# Mutations in a nanobody designed against a monooxygenase

The target is a monooxygenase from Pseudomonadota.

Target sequence: MATVLVRYHLSNIPPRSDVMEIMMLSAQNKFKGLPHLHSKQFCYDEKTGDGLSVYLWDSRANAEAFFTKEFIDNFTEKFGAVPSLEYYDTLLTVDNRVGDIVVEE

Starting nanobody, numbered sequentially along the chain: QVQLQESGGGLVQPGGSLRLSCAASGRTDSIYSMSWFRQAPGKEREFVAVASWSTTSAFYADSVQGRFTVSRDDAKNTVYLQMNSLKPEDTAVYYCAILYNERNGAWERYWGQGTQVTVSS

Predicted structure:
């Protein structure tokens, strides 16, 4: 399991409702049902224009296969800034919506 | 830079149907999405549905899921809202809106003037 953090900034700081619309379409078009992706949290602070996406992937290799140069270039064109990516091994998960502690492999 | 023309509002009985239209003109090459919002008397404007401009993706508010459908006619740069099984609670002014992505990464919202939908016996 791998956690990827994608950080970005929207320079004209669009209101939350505009960003929510972008996120809903992205979720529906790209991420819902995406193989190897366990979850994605879409975060935005409308006070600062800062965005954060938190991905949980089944492996680092599958995460790296998703985050291609083409992905980064398309993201940069769409949002006007190069995102930062951080990769972490995911060792343990607590998910109280399913009610358990999961030791990740 | 872009202009929106809504149409299709009116009076309908509960359980009835209406189809709203929103035609875009002007600079349409940077449209990301077209969406529908509504505002009932004494309430804030609320999201109803959104259609992607470049894909078949759509998203709906929970209150309209399964009753409302967005569709697009690319030849006319027009988005439709098919509203079925209408309820008195759907009574509102319906606004078409565009989310526009400038090439410099800026995101801008444009609104239509609105069309009245009244669901009443």
């Amino acid at each position: 399991m791998a956690t990827v953090l994608v950080r970005y900034h929207l320079s004209n700081i669009p209101p939350r409702s505009d960003v929510m619309e972008i996120m809903m379409l992205s979720a529906q078009n790209k991420f819902k049902g995406l193989p190897h992706l366990h979850s994605k949290q879409f975060c935005y602070d409308e006070k600062t224009g800062d965005g954060l996406s938190v991905y949980l992937w089944d492996s680092r290799a599958n995460a790296e296969a998703f985050f291609t140069k083409e992905f980064i270039d398309n993201f940069t064109e769409k949002f006007g800034a190069v995102p930062s990516l951080e990769y972490y091994d995911t060792l343990l998960t607590v998910d109280n919506r399913v009610g358990d502690i999961v030791v990740e492999e | 830079q872009v202009q929106l023309q809504e149409s299709g509002g009116g009076l309908v009985q509960p359980g009835g149907s209406l189809r709203l239209s929103c035609a875009a003109s002007g600079r349409t090459d940077s449209i990301y999405s077209m969406s529908w919002f509504r505002q009932a008397p004494g309430k804030e404007r609320e999201f109803v549905a959104v259609a992607s401009w470049s894909t078949t993706s759509a998203f709906y508010a929970d209150s309209v899921q399964g009753r409302f459908t967005v569709s697009r006619d690319d030849a006319k740069n027009t988005v439709y809202l098919q509203m079925n099984s209408l309820k008195p609670e759907d009574t509102a002014v319906y606004y078409c809106a565009i989310l526009y992505n400038e090439r410099n990464g800026a995101w801008e919202r444009y609104w239509g003037q609105g069309t009245q939908v009244t669901v009443s016996s």

Every structure and binding outcome here is computed, and none has been measured.

## Aspartate in place of Leu99

The first mutant, with aspartate in place of Leu99 in CDR3, is predicted to be severely destabilizing for binding. Leucine rests against the target's Asp18 and Ile22, whereas the mutant cannot be placed reliably. A carboxylate here would probably repel Asp18 and suit the nonpolar Ile22 poorly. The starting design remains the current lead.

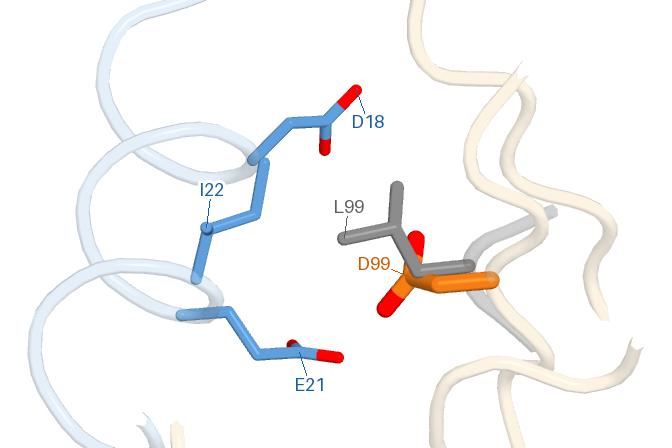
Aspartate (orange) in place of Leu99 (gray), laid onto the earlier pose, with the target's Asp18, Glu21 and Ile22 (blue). Throughout, dashed lines are the polar contacts of just the one model drawn; a bond that most other predictions lack is treated as absent in the text.

## Isoleucine in place of Trp107

Once isoleucine stands in place of Trp107, the predicted interaction is badly undermined. This CDR3 tryptophan touches the target's Pro14, Ile22, Lys78 and Phe79 and hydrogen-bonds to the Lys78 backbone, while its own backbone bonds to Asn12. Isoleucine yields no dependable complex, presumably because it is too small to span that surface. Tryptophan stays.

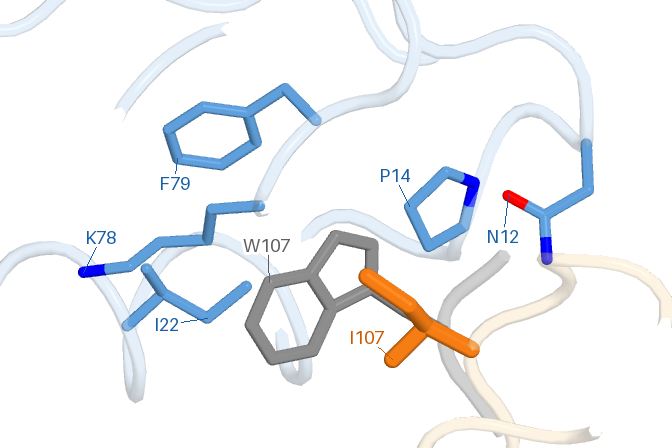
Isoleucine in place of Trp107, laid onto the earlier pose, with the target's Asn12, Pro14, Ile22, Lys78 and Phe79.

## Methionine in place of Tyr32

Methionine in place of Tyr32, in CDR1, registers as a predicted gain. Tyrosine lies against the target's Ile22 and Leu25, while methionine keeps Ile22 and trades Leu25 for Phe79. A flexible, nonpolar chain may fit between these hydrophobic residues better than a rigid ring.

Elsewhere, the binder's Ser57 now touches Leu25 and bonds to the backbones of Leu25 and Asn29 instead of the Asn29 side chain. Its Phe47 leaves Met24, and its Trp107 loses the bond to Lys78. This mutant becomes the current lead.

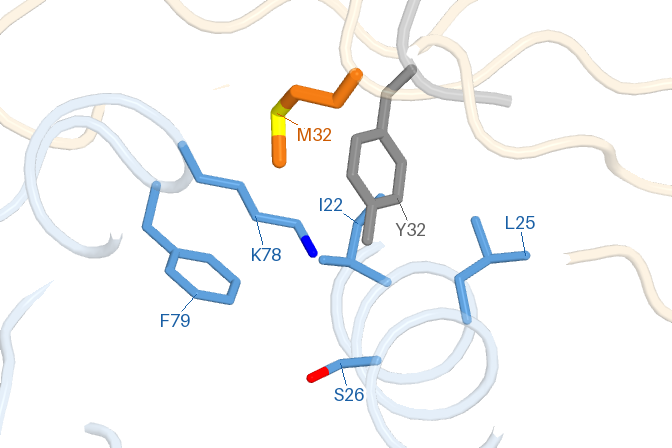
Methionine in place of Tyr32, with the target's Ile22, Leu25, Ser26, Lys78 and Phe79.

## Serine in place of Thr56

With serine in place of Thr56, predicted binding stays put. Neither residue at this CDR2 position keeps up a contact with the target, so losing a methyl group plausibly matters little. The mutation is not carried forward.

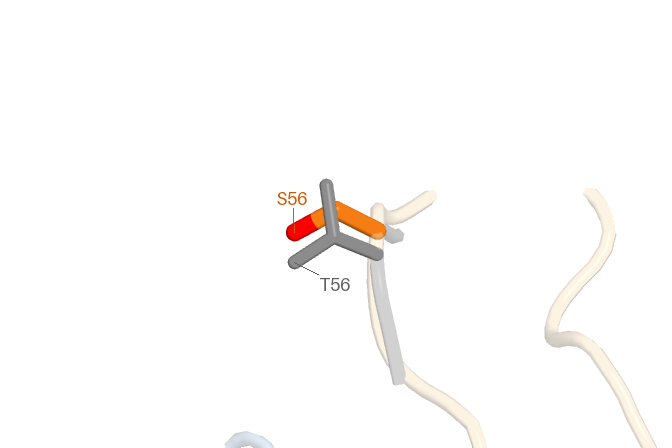
Serine in place of Thr56, with no target residue near enough to draw.

## Glutamate in place of Thr55

The model suggests that glutamate in place of Thr55 has little effect on recognition. Threonine, in CDR2, touches the target's Asn29. Glutamate keeps that contact and adds a hydrogen bond to Asn29 and a salt bridge to Lys78, while the binder's Ser57 exchanges its bond to the Asn29 backbone for simple packing. The new polar pairings may only repay the cost of shedding water. Threonine is retained.

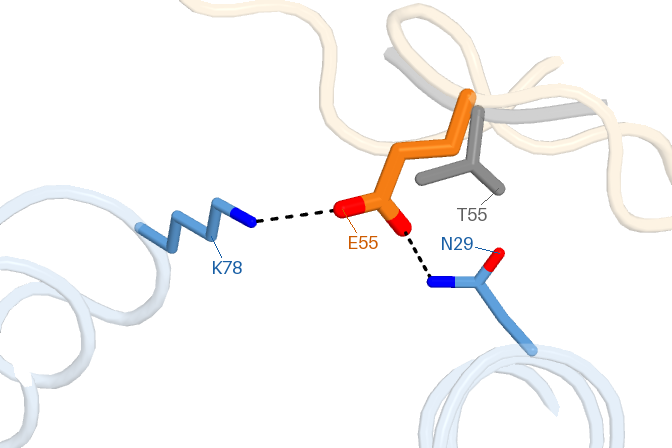
Glutamate in place of Thr55, with the target's Asn29 and Lys78.

## Lysine in place of Asn101

For lysine in place of Asn101, the prediction is essentially unchanged from the current lead. The CDR3 asparagine bonds to the backbones of the target's Glu77 and Lys78 and touches Phe79. Lysine keeps the Glu77 bond and lies along all of these residues, so packing may compensate for the lost Lys78 bond. The binder's Phe47 and Ser57 also revert to their starting contacts. Asparagine stays.

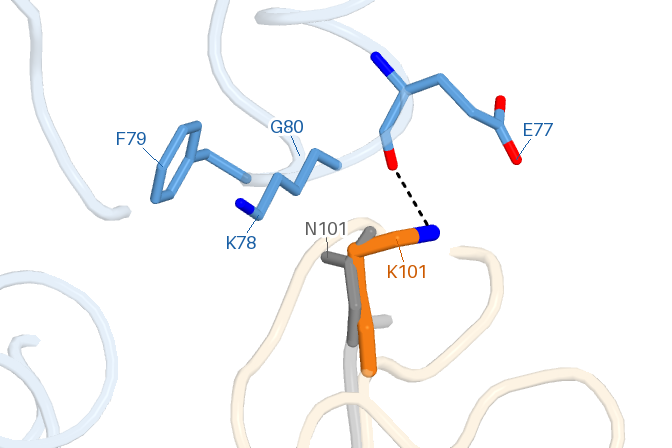
Lysine in place of Asn101, with the target's Glu77, Lys78, Phe79 and Gly80.

## Tyrosine in place of Leu99

The mutant with tyrosine in place of Leu99 is computed to be strongly destabilizing for binding. No trustworthy arrangement replaces leucine's fit against the target's Asp18 and Ile22. Together with the aspartate result, this suggests a space suited to a medium-sized aliphatic group, which a ring would crowd. Leucine is kept.

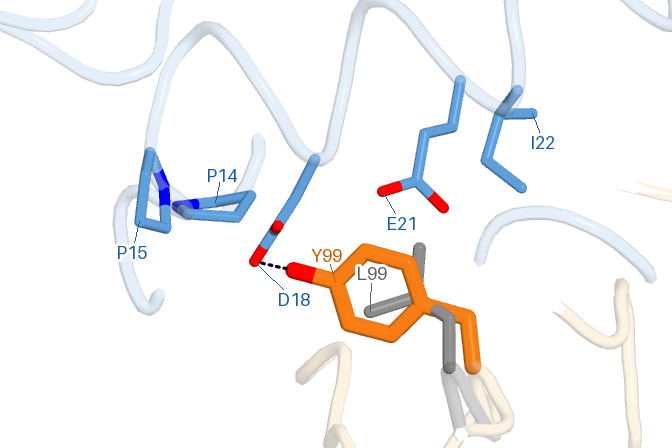
Tyrosine in place of Leu99, with the target's Pro14, Pro15, Asp18, Glu21 and Ile22.

## Leucine in place of Gly105

Once leucine is put in place of Gly105, the modelled interaction weakens. Glycine lets the CDR3 backbone hydrogen-bond directly to the backbones of the target's Ser11 and Gly80. Leucine loses those bonds and only grazes Ser11 and Asn12, probably because a side chain prevents so close an approach. In CDR2, Ser57 and Phe59 also lose contact with the target's Leu25. Glycine remains.

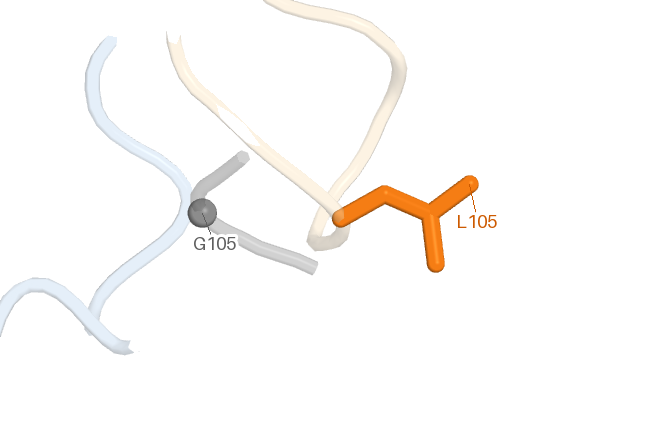
Leucine in place of Gly105, with the earlier binder laid onto the new pose and no target residue near enough to draw.

## Alanine in place of Ser57

Alanine in place of Ser57 comes out neutral in the prediction. Serine touches the target's Leu25 and bonds to the backbones of Leu25 and Asn29, whereas alanine simply nestles against both. The hydroxyl therefore seems dispensable, provided the residue still fits against this helix. The current lead is unchanged.

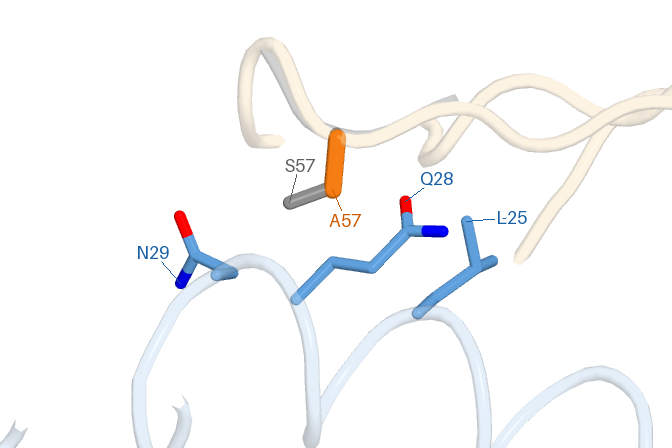
Alanine in place of Ser57, with the target's Leu25, Gln28 and Asn29.

## Serine in place of Trp107

With serine in place of Trp107, predicted binding falls steeply. In the current lead, tryptophan contacts the target's Leu10, Pro14, Val19, Ile22 and Phe79 and hydrogen-bonds to the Phe79 backbone. Serine gives no credible complex. Like isoleucine, it lacks the broad ring and indole NH that this hydrophobic pocket appears to need, and it is not adopted.

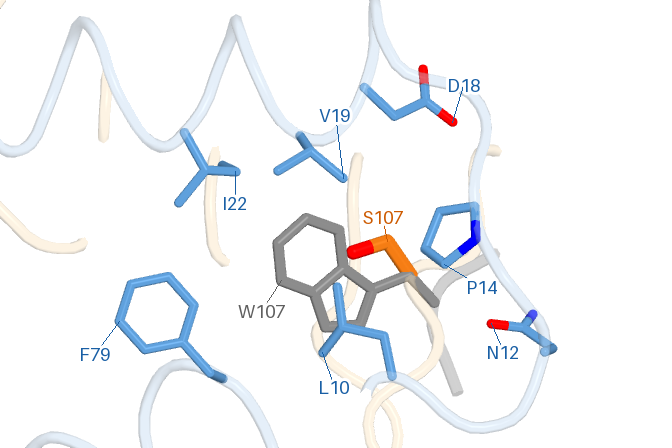
Serine in place of Trp107, laid onto the earlier pose, with the target's Leu10, Asn12, Pro14, Asp18, Val19, Ile22 and Phe79.

## Proline in place of Arg109

The model suggests that proline in place of Arg109 greatly hinders recognition. This CDR3 arginine forms salt bridges with the target's Asp18 and Glu21, acidic neighbors on one helix, and the mutant finds no settled position. Proline both removes the charge and constrains the backbone, so either could be responsible. Arginine stays.

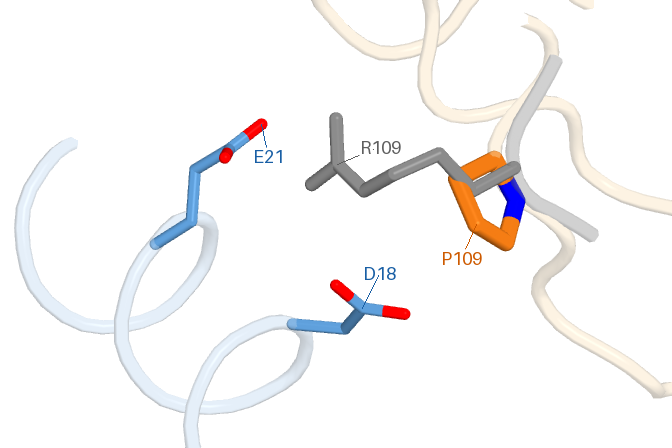
Proline in place of Arg109, laid onto the earlier pose, with the target's Asp18 and Glu21.

## Leucine in place of Ser57

For leucine in place of Ser57, predicted binding is weaker than in the current lead. Leucine gives up serine's hydrogen bonds and its contact with the target's Leu25, and lies against Gln28 and Asn29 instead. The binder's Phe59 shifts too, leaving Glu21 and gaining Gln28. Because alanine loses the same bonds without penalty, bulk is the likelier cause. Serine is retained.

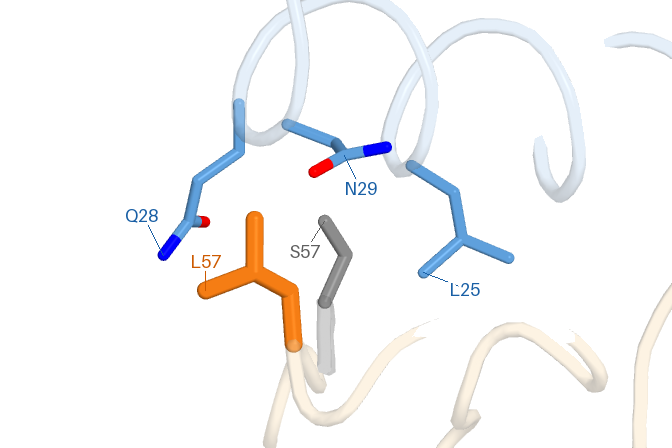
Leucine in place of Ser57, with the target's Leu25, Gln28 and Asn29.

## Aspartate in place of Arg109

The mutant with aspartate in place of Arg109 is predicted to destabilize binding severely. Arginine's pairing with the target's Asp18 and Glu21 is gone, and no convincing complex emerges. A negative charge facing these carboxylates would be expected to turn attraction into repulsion. The mutation is set aside.

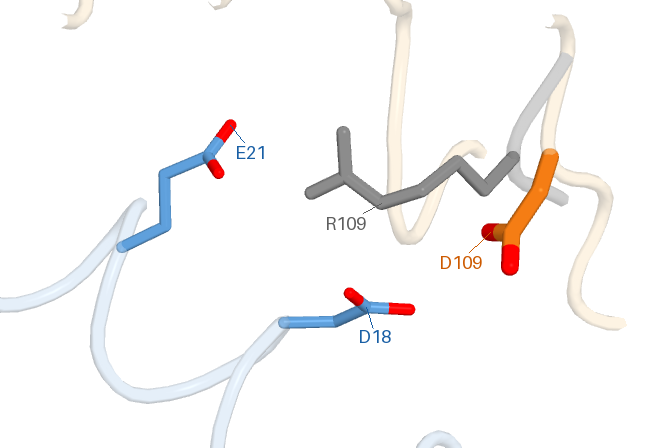
Aspartate in place of Arg109, laid onto the earlier pose, with the target's Asp18 and Glu21.

## Arginine in place of Ala106

Once arginine is in place of Ala106, the predicted interaction strengthens. Both residues at this CDR3 position lean on the target's Asn12, and arginine shows no new salt bridge or hydrogen bond, so the contacts do not explain the gain. This mutant, which also carries Met32, becomes the current lead.

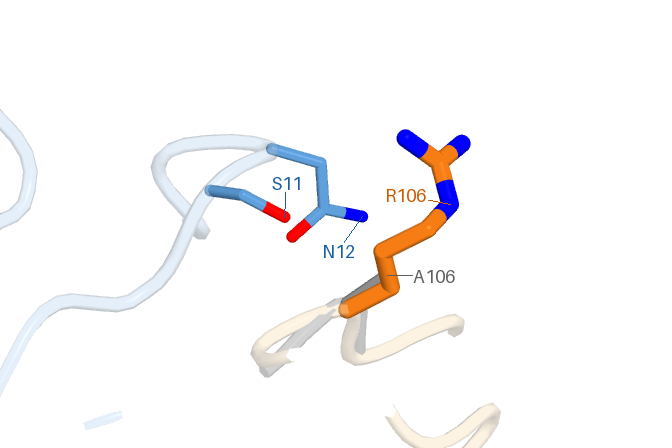
Arginine in place of Ala106, with the target's Ser11 and Asn12.

## Serine in place of Arg106

Serine in place of Arg106 counts as a predicted loss. It keeps the contact with the target's Asn12 and even adds a hydrogen bond to it. In CDR2, however, Ser57 loses contact with the target's Leu25, and the Ala58 backbone loses a bond to Gln28. The local bond may not offset that loosening, and arginine stays.

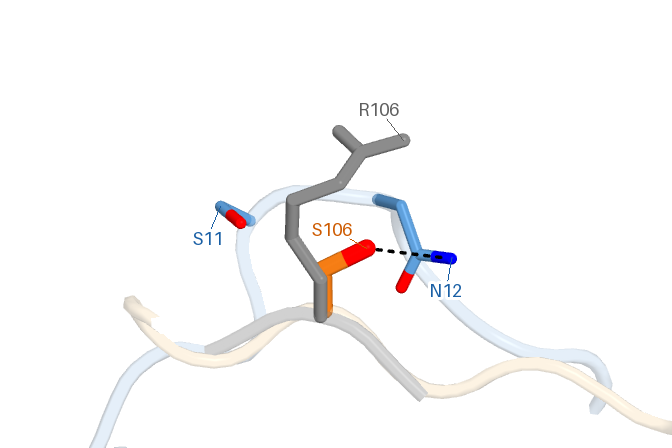
Serine in place of Arg106, with the target's Ser11 and Asn12.

## Proline in place of Arg106

With proline in place of Arg106, computed binding drops sharply. Proline still touches the target's Asn12, but the binder's Asn101 loses its bond to the Glu77 backbone. Ser57 leaves Leu25 and moves its bond to the Asn29 side chain, and Phe47 regains Met24. A rigid ring between Gly105 and Trp107 may strain the loop that positions them. Proline is not kept.

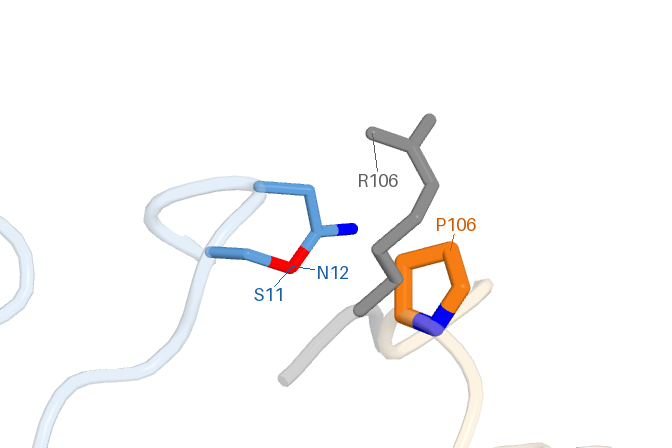
Proline in place of Arg106, with the target's Ser11 and Asn12.

## Asparagine in place of Arg109

The model suggests that asparagine in place of Arg109 seriously impairs recognition. This short, neutral amide cannot reproduce the salt bridges to the target's Asp18 and Glu21, and the complex is again uncertain. Since asparagine brings neither proline's rigidity nor aspartate's repulsion, losing the long, positive side chain is the simplest explanation common to all three. Arginine remains.

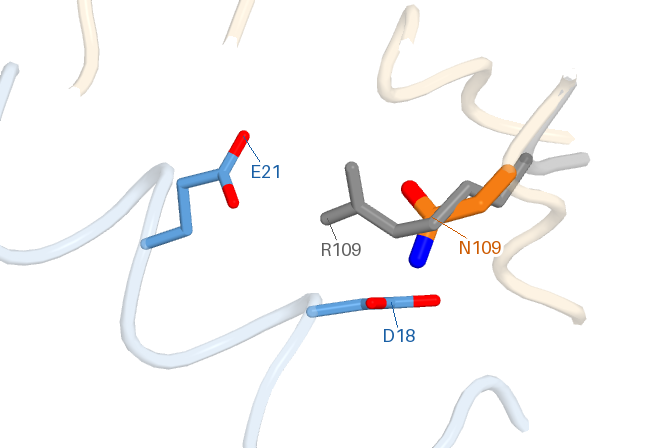
Asparagine in place of Arg109, laid onto the earlier pose, with the target's Asp18 and Glu21.

## Valine in place of Phe59

For valine in place of Phe59, predicted binding is about the same as in the current lead. The CDR2 phenylalanine rests on the target's Met24, and valine touches Met24, Leu25 and Gln28. Meanwhile the binder's Thr55 leaves Asn29, and Ser57 leaves Leu25 and switches its bond to the Asn29 side chain. A smaller nonpolar group seems sufficient here, but offers no advantage, so phenylalanine stays.

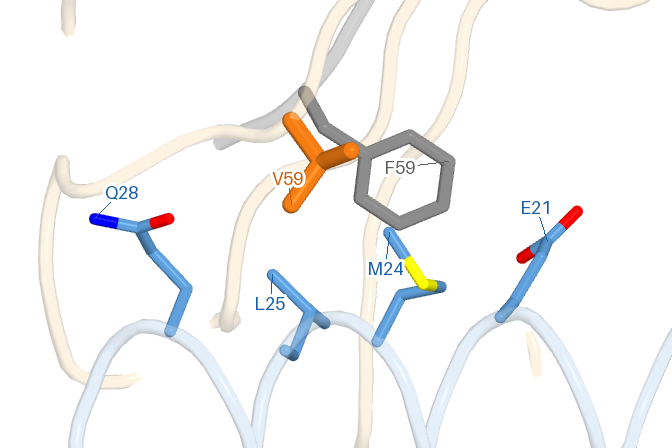
Valine in place of Phe59, with the target's Glu21, Met24, Leu25 and Gln28.

## Tyrosine in place of Arg106

The mutant with tyrosine in place of Arg106 is predicted to be destabilizing for binding. Tyrosine also lies against the target's Asn12, but the binder's Glu108 loses its bond to that residue and Met32 loses Phe79, while Ser57 gains a bond to Asn29. Size alone evidently does not reproduce arginine's benefit. Its charge or flexibility may matter, though the contacts leave this open. Arginine is kept.

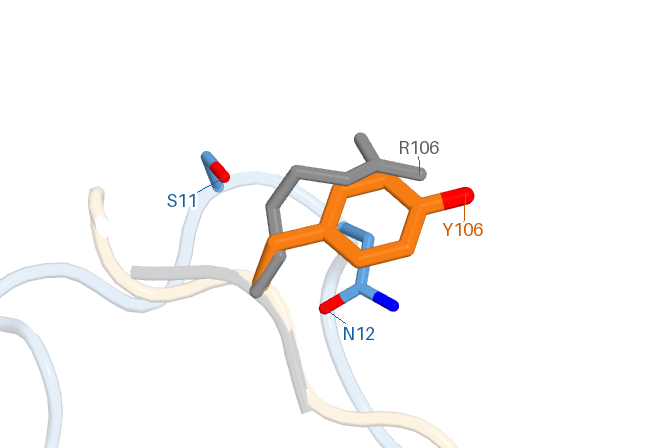
Tyrosine in place of Arg106, with the target's Ser11 and Asn12.

## The resulting design

The best design has methionine in place of Tyr32 and arginine in place of Ala106. It is predicted to bind far better than the starting nanobody, with a confidently modelled interface.

Final sequence: QVQLQESGGGLVQPGGSLRLSCAASGRTDSIMSMSWFRQAPGKEREFVAVASWSTTSAFYADSVQGRFTVSRDDAKNTVYLQMNSLKPEDTAVYYCAILYNERNGRWERYWGQGTQVTVSS

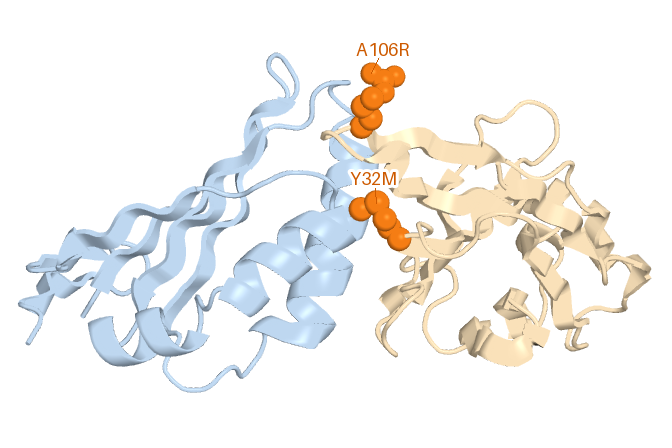
The whole final complex, with the target in pale blue, the binder in pale orange and the side chains that differ from the start as orange spheres.

## What the target asks of a binder

The predictions favor an interface carried by CDR3. Trp107 supplies a large aromatic group for the pocket formed by the target's Leu10, Pro14, Val19, Ile22 and Phe79. Arg109 supplies a long, positive side chain for the target's Asp18 and Glu21, and Leu99 a medium-sized aliphatic one against Asp18 and Ile22. Gly105 allows close backbone pairing with the target's Ser11 and Gly80.

Around this core, the predictions prefer methionine to tyrosine at binder position 32, against the target's Ile22 and Phe79, and arginine at 106, beside Asn12, for reasons that remain unclear. Position 57 is best kept small. Positions 55, 56, 59 and 101 each tolerate the substitution tried, and extra polar contacts do not by themselves improve predicted binding.

The changes to avoid, according to the predictions, are shrinking Trp107, removing the charge at 109, putting an acid or an aromatic ring at 99, adding bulk at 57 or 105, and placing proline at 106.